# Editing a minibinder against an EthD family reductase

The target is an EthD family reductase from Burkholderiaceae.

Target sequence: MHRLIVLHPLPDDPSAFRRYYQEVHMPIAALTPGMLACRYQFDVKGFGSGPSNLVCVYEADFPDEDAMKKAFTTREGLAVLQDVANLPTRLHPQVFHFKVENYRPDGSLAIGCESRKGGA

Starting binder: NKEVEKAERLLEVVLDFADEALDKLSDSDKERIKKVIKDKFEKIMSSGGGEKSAYEAKKFLDQVMFLMSDFYDKNGGKSGDSKNVQEFVDKLLQ

All structures and outcomes here come from computation, and no affinity has been measured.

Trial 1. What does K24R do in a binder loop? Result: predicted binding is about the same. The lysine has no lasting contact with the target, and the arginine only grazes target D66. The swap preserves the positive charge at a peripheral site, which probably explains the indifference. The starting design remains the reference.

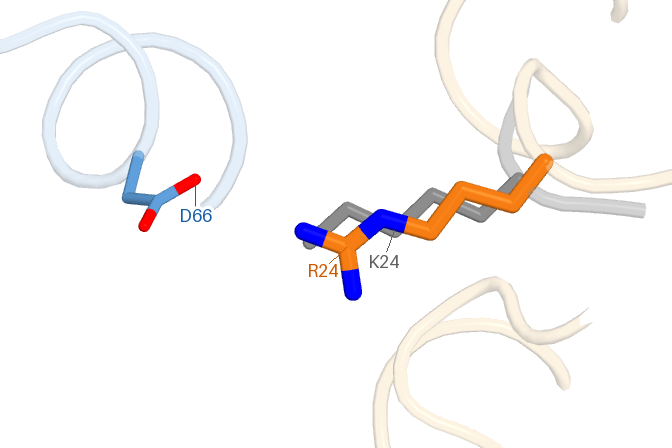
K24R beside target D66, with the old side chain gray, the new one orange and target residues blue. Only one of the repeated predictions is pictured each time, with dashes for its possible hydrogen bonds; some don't hold up in repeat predictions, and the text doesn't count them.

Trial 2. How does E5D+F17Y+D62Y+Y72M fare? Result: it ranks far worse, with no reliable binding pose. In the reference, binder F17 on helix 1 rests against target F72, T73, L78 and L81, a largely hydrophobic patch. On helix 3, binder D62 hydrogen-bonds to target Q82, and binder Y72 lies against target K69 and T73. Binder E5 only brushes target R90. Several established contacts are put at risk together, so the loss cannot be assigned to one edit.

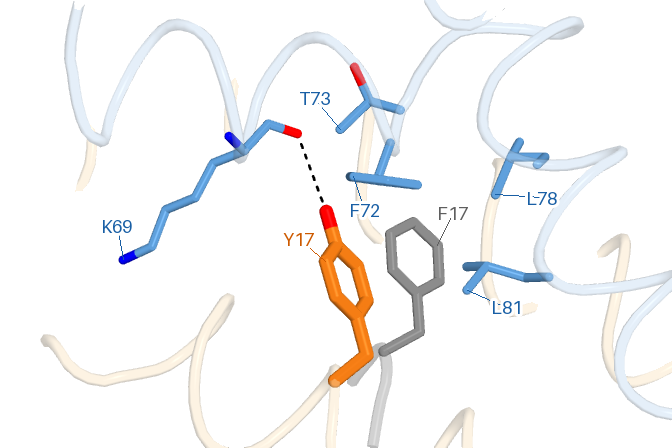
F17Y with target K69, F72, T73, L78 and L81.

Trial 3. What comes of K6I+E12R+M65F+F66L? Result: the modelled interaction is essentially unchanged. Binder I6 settles against target A85, which the lysine hardly reached. Binder R12 still touches target H92 but lacks the glutamate's hydrogen bond. Binder F65 covers target L78, L81 and Q82 as methionine did, while binder position 66 still only skims target L78. The small differences may cancel, or may matter little.

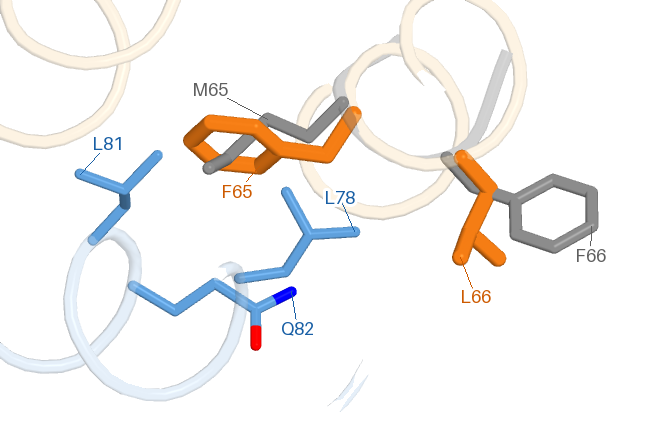
M65F+F66L with target L78, L81 and Q82.

Trial 4. Where does E12Y+E20F+D39K+M65L leave the design? Result: it ranks about level with the reference. Binder E20 has a salt bridge to target K69 and a hydrogen bond to target H97, but sits near the like charge of target E65. Phenylalanine trades all this for packing against target M68, K69 and F72. Binder Y12 touches target H92 without a hydrogen bond, binder L65 makes only light contact, and binder position 39 stays off the interface. Binder R9 also loses its bond to the backbone of target L87. The new packing may offset these losses.

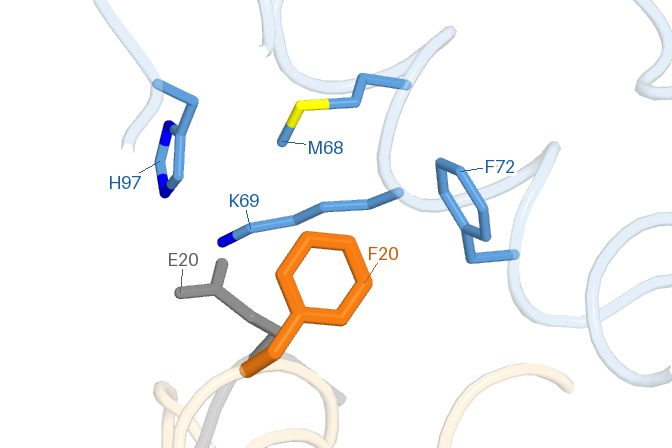
E20F with target M68, K69, F72 and H97.

Trial 5. What happens with K6F on helix 1? Result: the binder is predicted to bind worse. The ring presses against target A85 and N86, which lysine scarcely touched, and binder R9 gains a hydrogen bond to the backbone of target V84. These added contacts do not explain the loss.

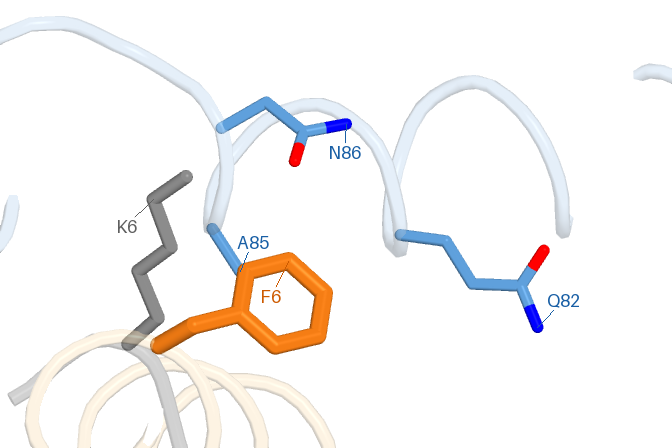
K6F with target Q82, A85 and N86.

Trial 6. How does M65Y on helix 3 compare? Result: a large predicted loss. Tyrosine keeps methionine's contacts with target L78 and L81 but gives up target Q82. Phenylalanine was tolerated here in trial 3, albeit alongside other edits, so the ring alone seems an unlikely cause. The hydroxyl may be hard to accommodate beside the target's leucines.

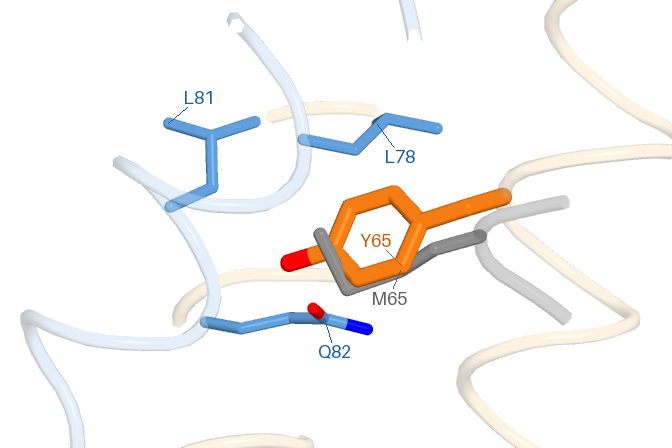
M65Y with target L78, L81 and Q82.

Trial 7. What is the effect of L10F+E12A+S69E+Y72W? Result: predicted affinity is much lower. Binder F10 reaches target Q82 as well as A85, and binder A12 touches target H92 with no hydrogen bond. On helix 3, binder E69 loses serine's bond to the backbone of target T73 and extends to L78, while binder W72 keeps target T73 but leaves K69. Elsewhere, binder E5 gains contact with target R90, binder R9 loses its bond to target L87, and binder M65 leaves target Q82. A charge beside a leucine could be costly, but no edit is isolated.

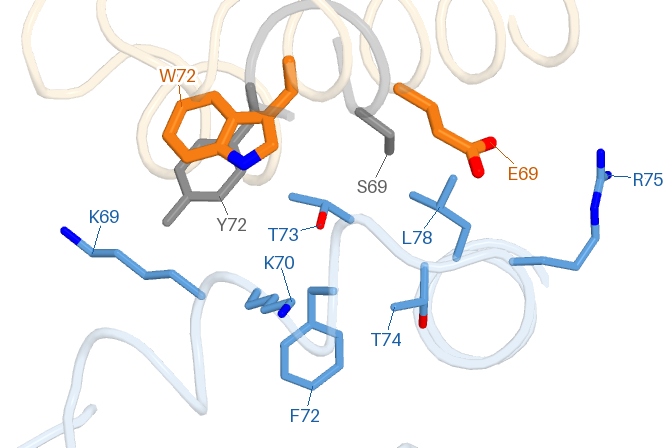
Y72W+S69E with target K69, K70, F72, T73, T74, R75 and L78.

Trial 8. What follows from E12H+F17H+M65G+S69L? Result: no appreciable change in predicted binding. Binder H12 keeps contact with target H92, minus the hydrogen bond. Binder H17 packs only against target L81 but bonds to the backbone of target F72. Binder G65 gives up nearly all of methionine's contact, while binder L69 replaces serine's hydrogen bond with packing across target T73, T74, R75 and L78. Leucine may make up for some of the hydrophobic surface removed nearby.

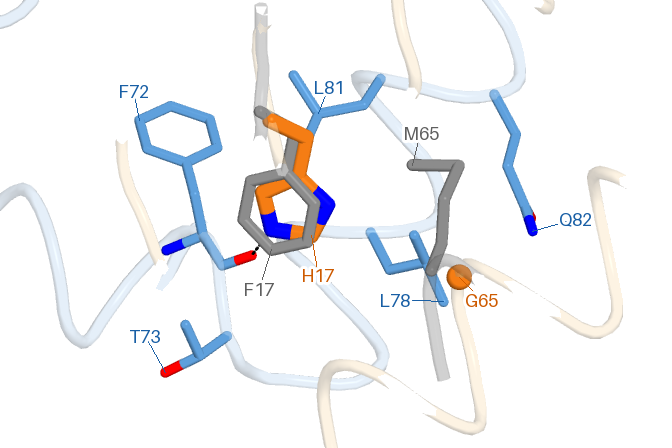
F17H+M65G with target F72, T73, L78, L81 and Q82.

Trial 9. What does V13W do on helix 1? Result: the modelled interaction gets much weaker. Valine sits against target L81 and V84. Tryptophan keeps these and also reaches target H92, P93 and V95. Despite the broader contact, the large ring may crowd a site sized for a small side chain.

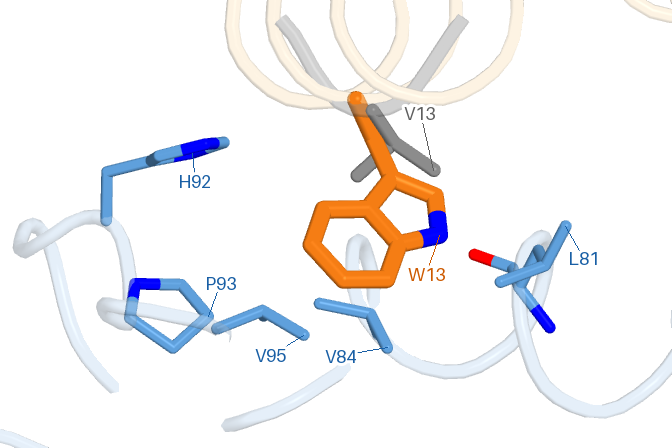
V13W with target L81, V84, H92, P93 and V95.

Trial 10. How does D73N on helix 3 fare? Result: a predicted gain, and it becomes the reference. Both side chains hydrogen-bond to target T73, so the contacts alone do not explain the improvement. Asparagine has nearly the same shape without the charge, and may be less costly to shield from water.

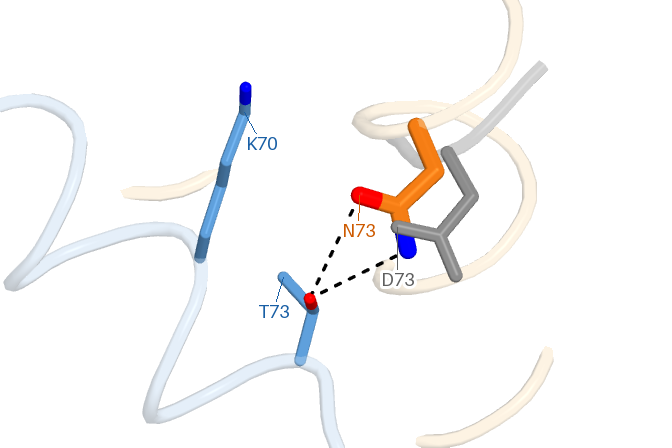
D73N with target K70 and T73.

Trial 11. With D73N carried forward, what does S69Q do? Result: it is predicted to bind far worse. In this reference, binder S69 simply rests against target T73. Glutamine adds a hydrogen bond to that residue's backbone and reaches target L78. Glutamate here also accompanied a large loss, whereas leucine was tolerated among other edits, suggesting that a long polar side chain suits this spot poorly.

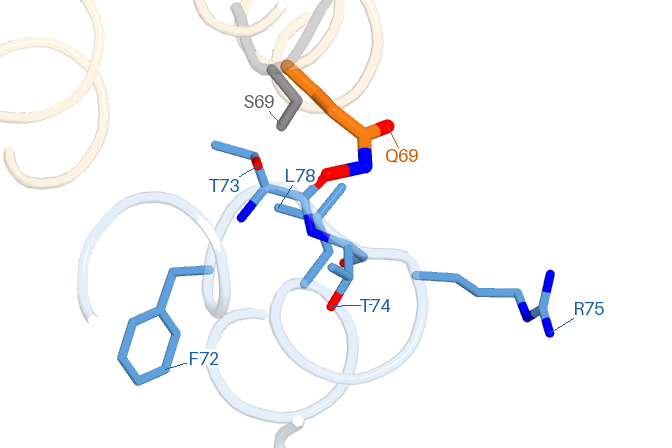
S69Q with target F72, T73, T74, R75 and L78.

Trial 12. What comes of E20V on helix 1? Result: predicted affinity holds roughly steady. Valine keeps contact with target K69 but gives up the salt bridge and all contact with target H97. It also removes the negative charge near target E65. The glutamate's attractions and repulsion may roughly balance, which would fit trial 4 too.

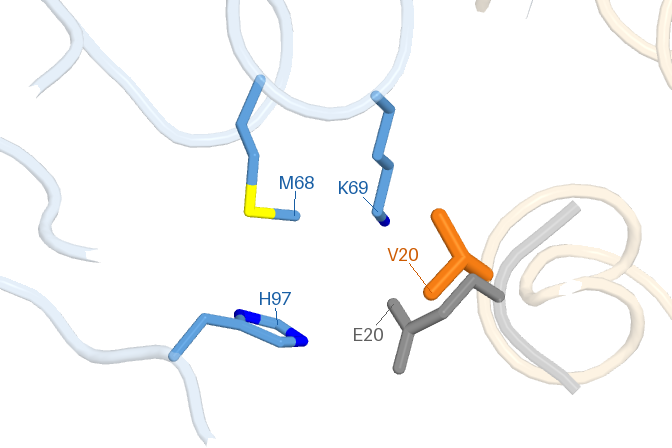
E20V with target M68, K69 and H97.

Trial 13. How does K6L+L10V+D23N+Y72H compare? Result: a large predicted loss, leaving no dependable pose. In the reference, binder K6 grazes target A85 and N86, and binder L10 rests on target A85. Binder D23, in a loop, forms a salt bridge with target K69, though it lies near target E65. Binder Y72 packs against target K69 and T73 and now hydrogen-bonds to target D66. Neutralizing the aspartate and shortening the tyrosine could both loosen the hold around target K69, but their effects cannot be separated from the rest.

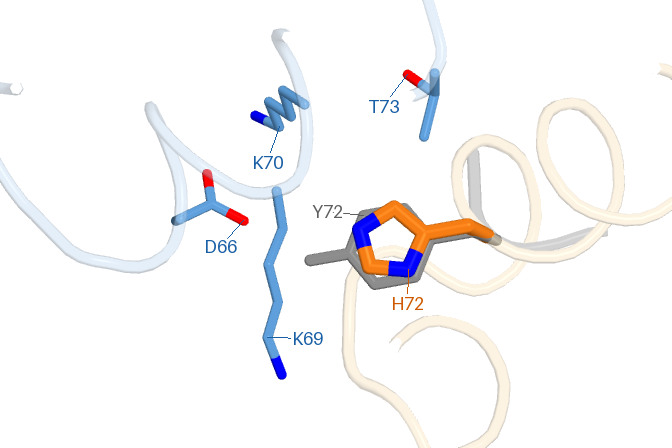
Y72H, laid onto the earlier design's pose, with target D66, K69, K70 and T73.

Trial 14. What happens with V13T? Result: it ranks about the same. Threonine keeps contact with target L81 but not V84. Binder E12 regains a hydrogen bond to target H92 that this reference lacks, while binder L10 and F66 lose their packing against target A85 and L78, respectively. Threonine is close to valine in shape, so beside trial 9, size appears to matter more here than modest polarity.

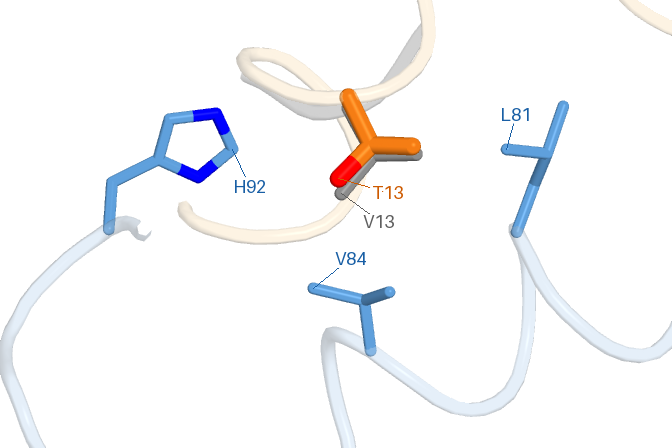
V13T with target L81, V84 and H92.

Trial 15. What does E12A do by itself? Result: the modelled interaction stays about as strong. In the reference, binder E12 touches target H92 without a hydrogen bond, and alanine preserves that contact. The carboxylate seems dispensable, making this edit an unlikely source of the loss in trial 7.

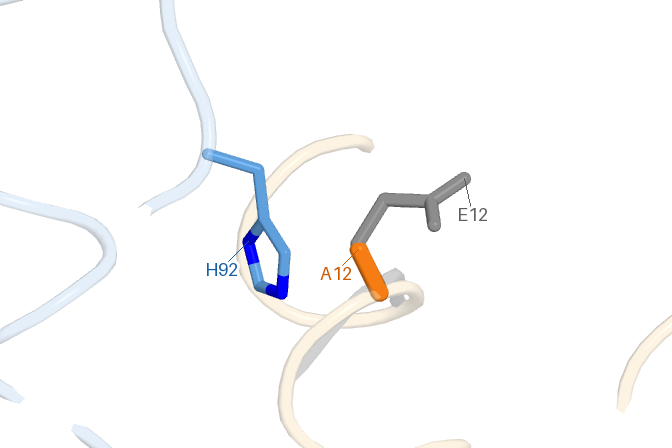
E12A with target H92.

Trial 16. What is the effect of R9K+E20V+A21M+S69A? Result: the design is predicted to bind better and becomes the reference. Binder K9 retains arginine's hydrogen bonds to the backbone of target A85, L87 and T89, whose carbonyl oxygens suit a positively charged donor. Binder V20 and M21 both rest against target K69, which alanine at binder position 21 did not steadily reach. Binder A69 keeps serine's contact with target T73, and binder N73 now packs there too. Nonpolar contact along the target lysine may help, but E20V alone was neutral and the other edits were never tried singly.

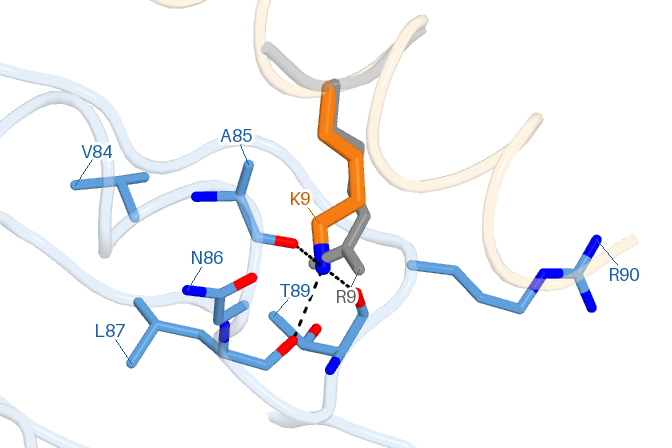
R9K with target V84, A85, N86, L87, T89 and R90.

The best design carries R9K+E20V+A21M+S69A+D73N. It ranks far better than the start, and its interface is predicted with confidence.

Final binder: NKEVEKAEKLLEVVLDFADVMLDKLSDSDKERIKKVIKDKFEKIMSSGGGEKSAYEAKKFLDQVMFLMADFYNKNGGKSGDSKNVQEFVDKLLQ

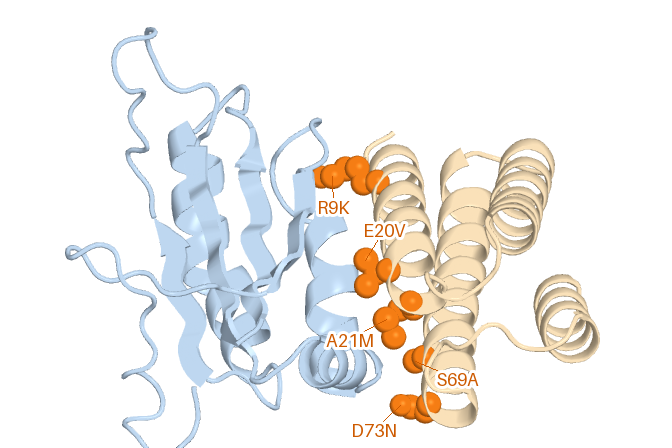
The final complex, with the target pale blue, the binder pale orange and side chains that differ from the start as orange spheres.

The predictions favor a binder that covers target F72, L78, L81, V84 and A85 with moderately sized hydrophobic side chains, here binder L10, V13, F17, M65 and F66. Around these, the best model has lysine at binder position 9 for the target's backbone carbonyls, and hydrogen bonds from binder D16 to target H92 and binder D62 to target Q82. Target K69 is met by nonpolar residues at binder positions 20 and 21, the charge of binder D23 and the ring of binder Y72, though none is shown to be essential. Near target T73, the predictions favor a neutral amide at binder position 73 and a small residue at 69. Binder positions 12 and 24 appear forgiving. The edits to avoid are K6F, V13W, M65Y and S69Q: each brings in a bulkier side chain, and each lowers predicted affinity even when it adds contacts.